The target was a CBS domain protein from Conexivisphaera calida.

Target sequence: MEEVMTRSPPTVDPSKTLREAALLMASRQANFLLVVEDGRPLGIVTSMDMVVRGIARGLDVDRTPVRAVMSSPSYTASPTERLEEAAARMAKMRLRRLAVVDGEGHVVGVLTSDDIARWLAKTKGFQDALLNAICQYSEPPSEMPYM

Starting minibinder sequence: DELSEKERKEAISNSASIYKKTKSYEKKGKLSSKNAKKAKKFFEDFQKILNPKYYEEFIKEIN

Here is the predicted structure of the unmutated complex.
Amino acid sequence: MEEVMTRSPPTVDPSKTLREAALLMASRQANFLLVVEDGRPLGIVTSMDMVVRGIARGLDVDRTPVRAVMSSPSYTASPTERLEEAAARMAKMRLRRLAVVDGEGHVVGVLTSDDIARWLAKTKGFQDALLNAICQYSEPPSEMPYM
Amino acid sequence: DELSEKERKEAISNSASIYKKTKSYEKKGKLSSKNAKKAKKFFEDFQKILNPKYYEEFIKEIN
């Protein structure tokens, strides 16, 4: 997990305005922000959320807080979770992003679908391990592994 | 950070390779039919969710 995830995720306080969020997205060259309060993930806001839920609804970008347009709650993963297991859960739940939180619930990173795709681009040596993790994730064998 | 075109092509190629390997392992008895279905579904679902153009390109490569 830790070797693949984004370690310095772009974050924003839920009270920041849509304009402030858009400026942060521009400066970080990011199409999303984790919405974080007191180190804890509350949700995710994407550039599409800003367009569809903000601009399209005529909201004042200088007065509207990010919490008003974000998607919540934020789904999470542990930094000790196997990457293959997290990726399987993202696919099953149709999630493009997971906040990665430590044992105290504080954000330490984000796992994105792009992180997983980049890892898949380099995974030639891990194909059997990935296949084994996918098969074991949903129903561990009681007798013996096939891998 | 956004994926490069090279990274996208390599991710699709490697996913297709693993998908095809699933069929080979099933035929050799190294993977049960139940587990082969789980693995195939994972790669189809993940590619579909990641990006629609990834999904279309992936489908072309495994067919």
């Amino acid at each position: 997990m830790e070797e693949v995830m984004t370690r310095s995720p772009p974050t924003v306080d839920p009270s920041k305005t849509l304009r402030e969020a858009a400026l942060l997205m521009a400066s970080r060259q990011a199409n999303f922000l984790l919405v974080v309060e007191d180190g804890r993930p509350l949700g995710i806001v994407t550039s599409m959320d800003m367009v569809v839920r903000g601009i399209a609804r005529g909201l004042d970008v200088d007065r509207t807080p990010v919490r008003a347009v974000m998607s919540s709650p934020s789904y999470t993963a542990s930094p000790t979770e196997r990457l293959e297991e997290a990726a399987a859960r993202m696919a099953k739940m149709r999630l493009r992003r997971l906040a990665v939180v430590d044992g105290e619930g504080h954000v330490v990173g984000v796992l994105t679908s792009d992180d997983i795709a980049r890892w898949l681009a380099k995974t030639k040596g891990f194909q059997d391990a990935l296949l084994n993790a996918i098969c074991q994730y949903s129903e561990p064998p009681s007798e013996m592994p096939y891998m | 950070d956004e994926l490069s075109e090279k990274e996208r092509k390599e991710a699709i190629s490697n996913s297709a390779s693993i998908y095809k390997k699933t069929k080979s392992y099933e035929k050799k008895g190294k993977l049960s039919s139940k587990n082969a279905k789980k693995a195939k579904k994972f790669f189809e679902d993940f590619q579909k969710i990641l990006n629609p153009k990834y999904y279309e390109e992936f489908i072309k490569e495994i067919n």

All structures and effects described here came from computational assessment of the interface, and none was measured experimentally.

The first round introduced K40Y in binder helix 2, and predicted binding was essentially unchanged. Neither lysine nor tyrosine made steady contact with the target, so the aromatic ring apparently had no surface to cover. The starting design was kept.

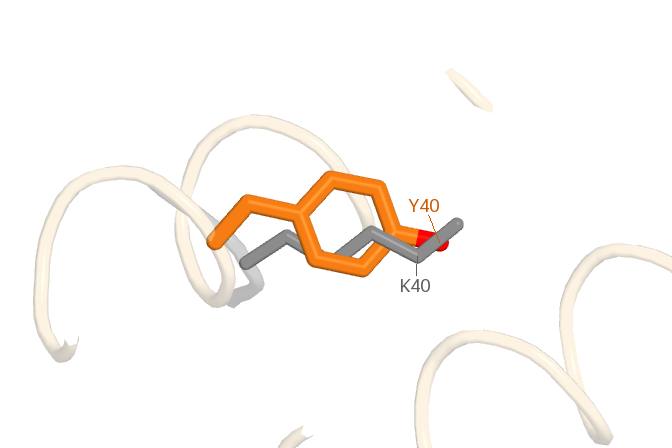
Close-up of K40Y, with the old side chain in gray and the new one in orange; target residues, otherwise blue, are too distant to appear. These views use one predicted model apiece and draw its polar contacts as dashes; some don't hold up in repeat predictions, and the text doesn't count them.

N14D, in helix 1, scored below the starting design and was discarded. Binder Asn14 had formed hydrogen bonds to the backbone of target Leu120 and Ala121, whereas the Asp14 variant could not be placed reliably. An amide can donate hydrogen bonds to backbone carbonyls and a carboxylate cannot, which may explain the loss.

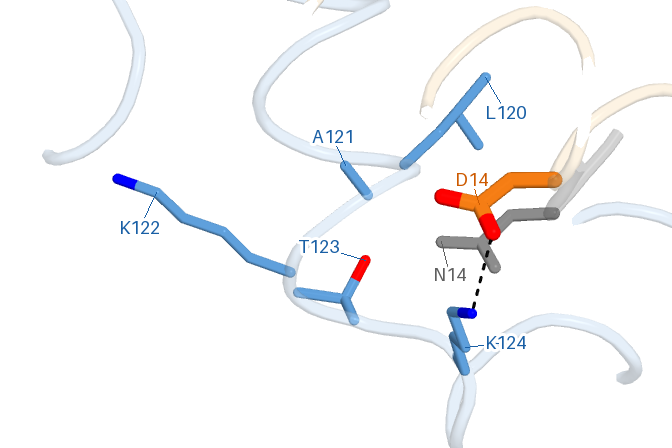
N14D beside the target segment from Leu120 to Lys124.

The helix 2 replacement D45W scored about level with the starting design. Binder Asp45 had only grazed target Ala91, while tryptophan lay against target Met90, Ala91 and Arg94. The broader contact brought no computed advantage, and the replacement was not kept.

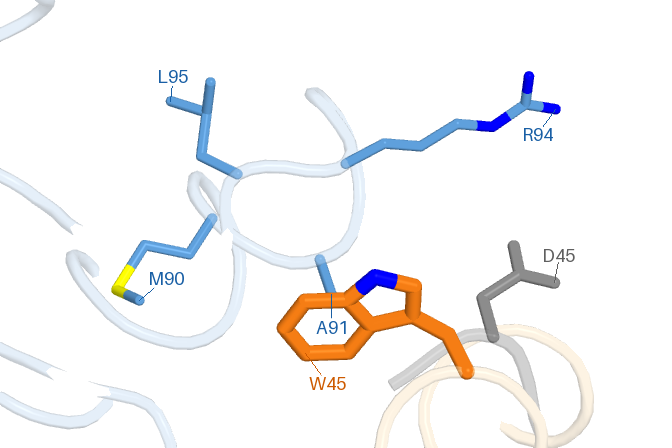
D45W with target Met90, Ala91, Arg94 and Leu95.

With I49S, further along helix 2, predicted binding was again about the same. Binder Ile49 had rested against target Ala91 and Arg94 and formed a backbone hydrogen bond to target Arg96. The serine variant had no dependable modelled position, leaving it uncertain how a small polar residue was accommodated. Isoleucine was retained.

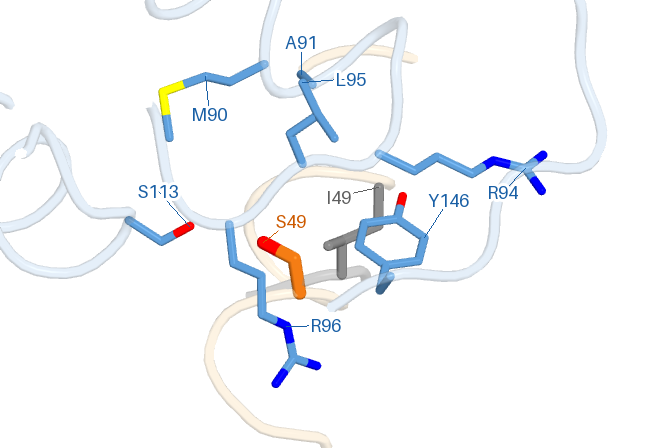
I49S among target residues including Ala91, Arg94, Arg96 and Ser113.

The calculation neither favored nor disfavored K30R, in the loop between the binder helices. Lysine had no steady target partner, and arginine only brushed target Met144 and Met147. The replacement preserved the charge at what appeared to be a peripheral site and was not adopted.

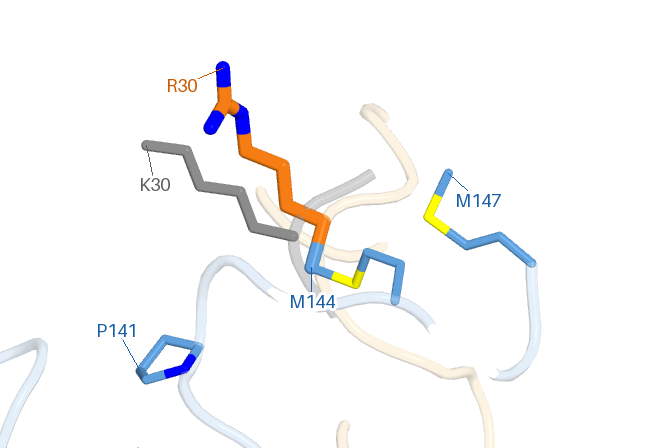
K30R near target Pro141, Met144 and Met147.

E7A, in helix 1, was expected to reduce affinity and was rejected. Binder Glu7 had lain alongside target Arg118 and formed a salt bridge with it. No reliable complex was obtained with alanine, plausibly because a methyl group offers neither the reach nor the negative charge for that pairing.

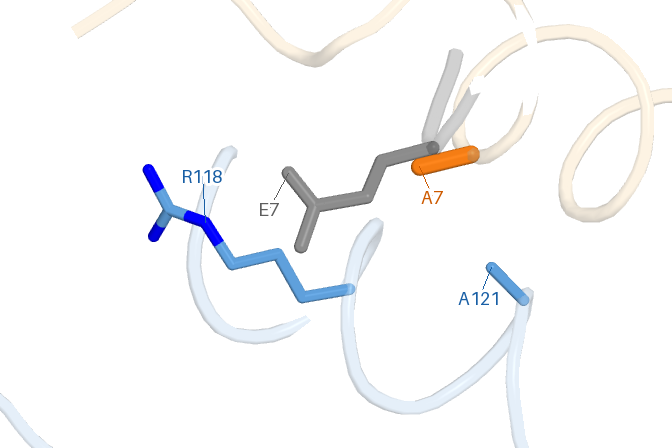
E7A with target Arg118 and Ala121.

The next round reversed a charge in helix 1 with K21E, which scored about the same as the starting design. The salt bridge from binder Lys21 to target Asp128 gave way to contact between Glu21 and target Phe126. New interactions elsewhere may have compensated, including a hydrogen bond from binder Asn14 to the backbone of target Thr123. Lysine stayed in place.

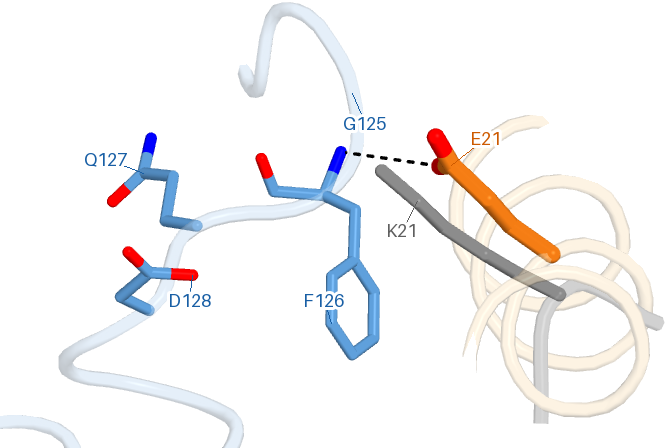
K21E beside target Gly125, Phe126, Gln127 and Asp128.

I18V, also in helix 1, had no clear effect on predicted binding. Valine preserved the contact that isoleucine had made with target Gln127, and binder Thr22 settled against target Leu131. The shorter hydrophobic side chain seemed adequate but offered no gain, so the starting sequence remained the best design so far.

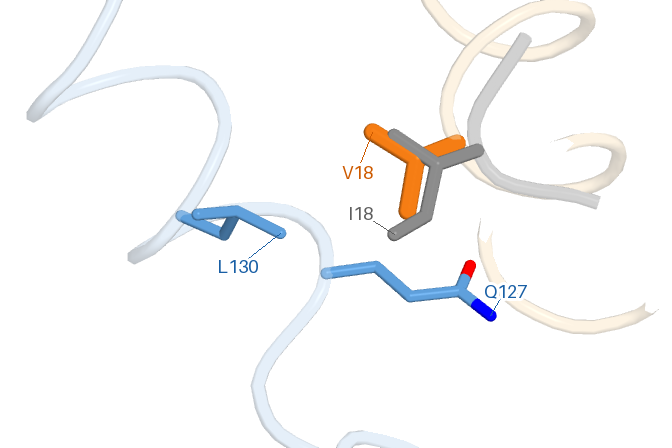
I18V with target Gln127 and Leu130.

F42D, in helix 2, was disfavored by the calculation and dropped. The ring of binder Phe42 had covered a nonpolar patch formed by target Ala87, Ala88, Ala91 and Ile134. The aspartate variant could not be positioned with confidence, probably because it removed that cover and presented a charge to a hydrophobic surface.

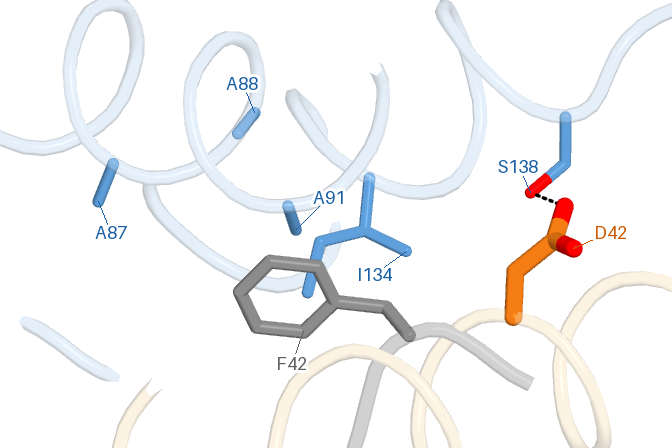
F42D with target Ala87, Ala88, Ala91, Ile134 and Ser138.

I49L, in helix 2, scored above the starting design and became the best design so far. Leucine kept the contact with target Arg94 and the backbone hydrogen bond to Arg96, while exchanging contact with target Ala91 for packing against Leu95, Arg96 and Ser113. Branching further from the backbone may have suited this site. Hydrogen bonds also appeared from binder Ser17 to target Gln127 and from binder Lys38 to the backbone of target Cys135 and Tyr137, so the gain was not necessarily all local.

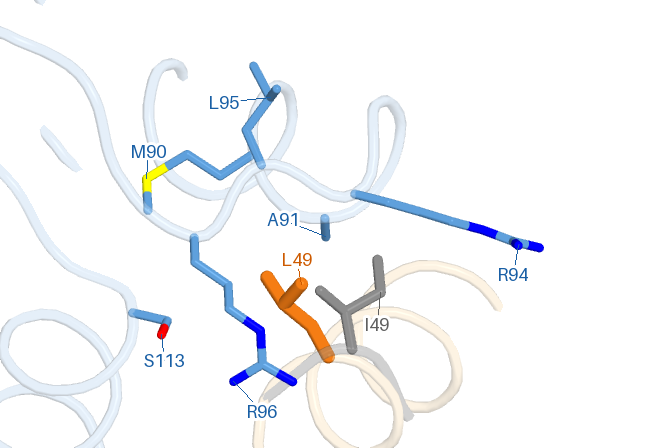
I49L among target Met90, Ala91, Arg94, Leu95, Arg96 and Ser113.

Adding T22A in helix 1 greatly improved predicted binding, and it was carried forward with I49L. Binder Thr22 had made only marginal contact with target Leu131, whereas alanine fitted against it. Removing a branched, partly polar side chain may have let the helix sit more snugly. Consistent with this, binder Ile18 gained contact with target Leu130 and binder Tyr25 with target Asp128, although binder Lys38 lost its hydrogen bond to target Tyr137.

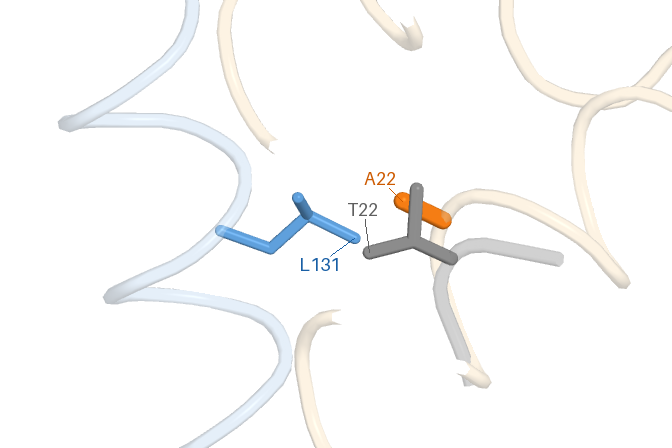
T22A next to target Leu131.

N51G, in the loop after helix 2, was expected to enhance affinity further and joined the two retained replacements. Neither asparagine nor glycine engaged the target steadily, and contacts were lost between binder Phe43 and target Ile134 and between binder Phe46 and target Ala117. The contacts did not explain the gain, though glycine might have eased the backbone turn at the helix end.

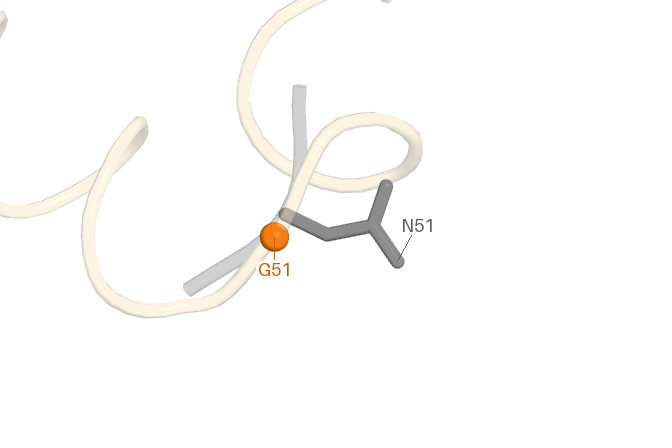
N51G, with no target residue near enough to be drawn.

E2N, near the binder's amino terminus, scored level with the best design so far, now carrying I49L, T22A and N51G. Glutamate had only skimmed target Arg118, and asparagine made similarly faint contact with target Asp114 and Arg118. This charge appeared to contribute little, and the replacement was left out.

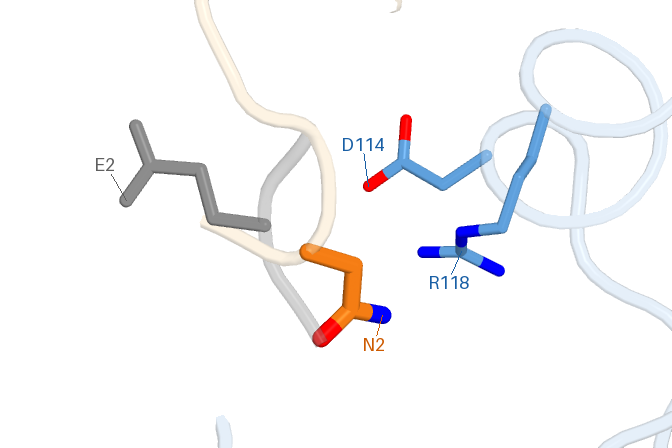
E2N with target Asp114 and Arg118.

The helix 2 replacement F43I scored far below the best design so far and was rejected. Phenylalanine had lightly touched target Leu120, and isoleucine lightly touched target Ile134, so direct contacts hardly accounted for the drop. Binder Lys38 shifted from target Ser138 and Pro140 toward Tyr137, and binder Lys41 lost contact with target Pro141. The ring may therefore have helped to position helix 2.

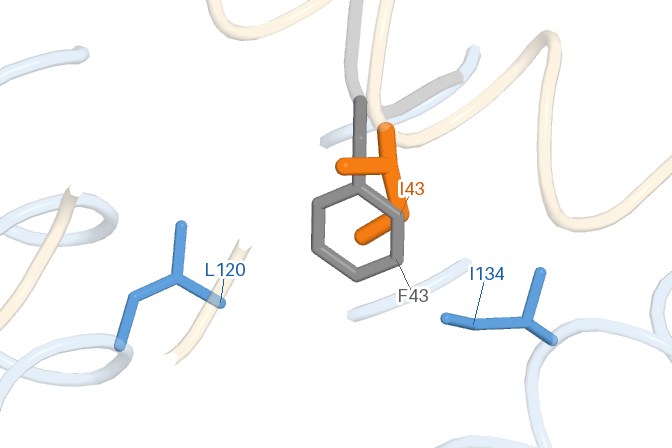
F43I with target Leu120 and Ile134.

Predicted binding was sharply reduced by N35V, earlier in helix 2, and asparagine was retained. Both side chains contacted target Cys135, but with valine present, binder Lys38 lost its packing and hydrogen bond to that residue, and binder Tyr25 lost its packing against target Asp128. Valine's branching next to the backbone may have disturbed the surrounding fit.

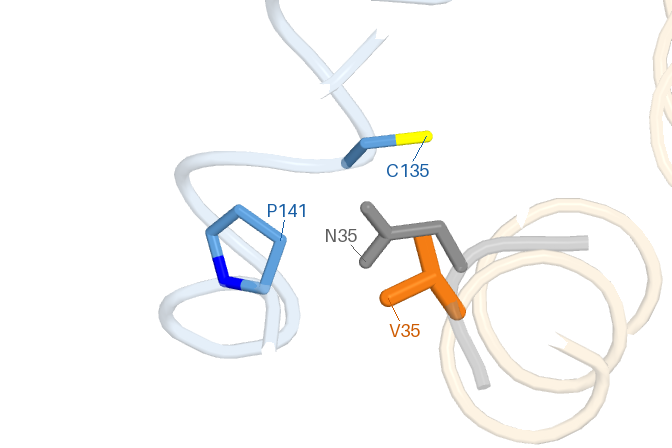
N35V near target Cys135 and Pro141.

The calculation strongly disfavored E7F in helix 1, and it was not kept. Phenylalanine could not reproduce the salt bridge from binder Glu7 to target Arg118, and the variant's placement was uncertain. Since both a small and a large nonpolar residue had scored below glutamate, the site probably depended on charge more than bulk.

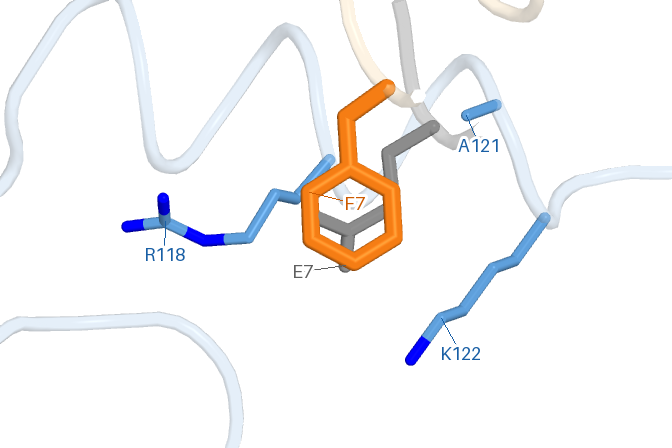
E7F with target Arg118, Ala121 and Lys122.

K21E was then tried on the best design so far, scored far below it and was discarded. The salt bridge to target Asp128 was again lost, but this time binder Glu21 only grazed target Gln127, and the hydrogen bond from binder Ser17 to that glutamine disappeared. Contacts with target Pro140 and Pro141 were also lost. The revised interface may have been less able than the starting one to rearrange around two nearby negative charges.

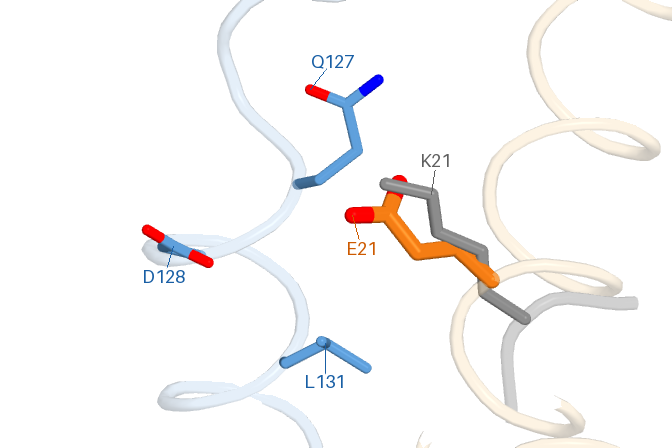
K21E with target Gln127, Asp128 and Leu131.

At the binder's amino terminus, D1N left predicted binding essentially unchanged and was not adopted. Both residues formed a hydrogen bond to target Arg118 through their own backbone, which probably made the side chain unimportant.

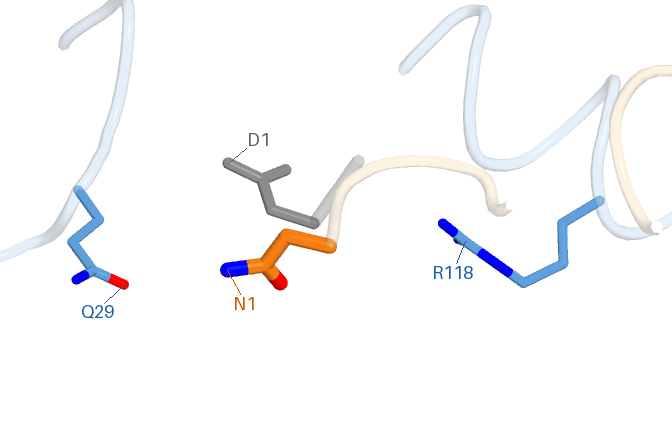
D1N near target Gln29 and Arg118.

S15W, in helix 1, was expected to reduce affinity substantially and was rejected. Serine had scarcely reached target Leu120, whereas tryptophan pressed against it. However, binder Asn14 traded its hydrogen bond to the backbone of target Ala121 for one to Thr123, binder Tyr25 lost packing against target Asp128, and binder Lys38 lost its hydrogen bond to target Cys135. The bulky ring probably gained local contact at the expense of the wider fit.

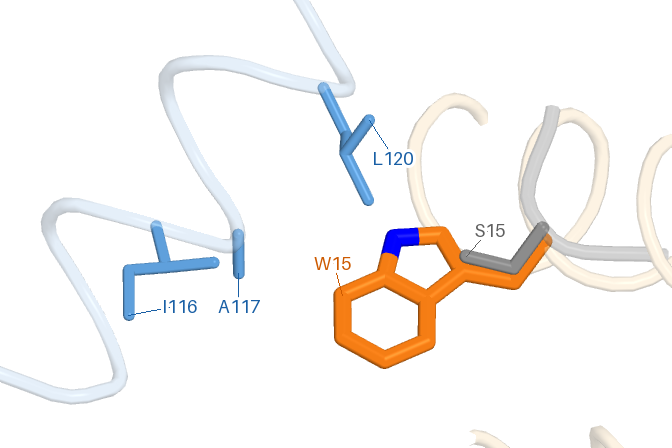
S15W with target Ile116, Ala117 and Leu120.

The best design overall combined T22A, I49L and N51G. It scored far above the starting design, and its interface was predicted with confidence.

Final sequence: DELSEKERKEAISNSASIYKKAKSYEKKGKLSSKNAKKAKKFFEDFQKLLGPKYYEEFIKEIN

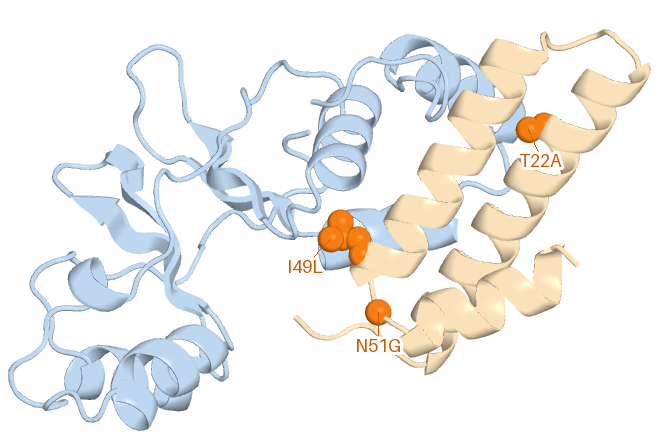
The whole final complex, with the target in pale blue, the binder in pale orange and the replacements T22A, I49L and N51G as orange spheres.

Taken together, the predictions favored a binder with a closely fitted hydrophobic face supported by specific polar contacts. On helix 2, this meant a nonpolar ring at position 42 over target Ala87, Ala88, Ala91 and Ile134, and leucine at position 49 against target Arg94 to Arg96. Binder Phe46 and Leu50 extended this face around target Ser113, although neither was varied. On helix 1, the calculation preferred an acidic residue at position 7 for target Arg118, a hydrogen bond donor at position 14 for the backbone of target Leu120 and Ala121, and a small nonpolar residue at position 22 against target Leu131. In the improved design it also favored lysine at position 21 opposite target Asp128, along with binder Asn35, Phe43 and Gly51, whose roles appeared largely indirect.

The predictions argued against negative charge at binder positions 14 and 42, and at position 21 in the improved design. They also disfavored nonpolar residues at position 7, a bulky ring at position 15, and the beta-branched residues tried at positions 35 and 43. Adding contact through a larger side chain was not enough to improve predicted binding, and the largest single gain came from making one smaller.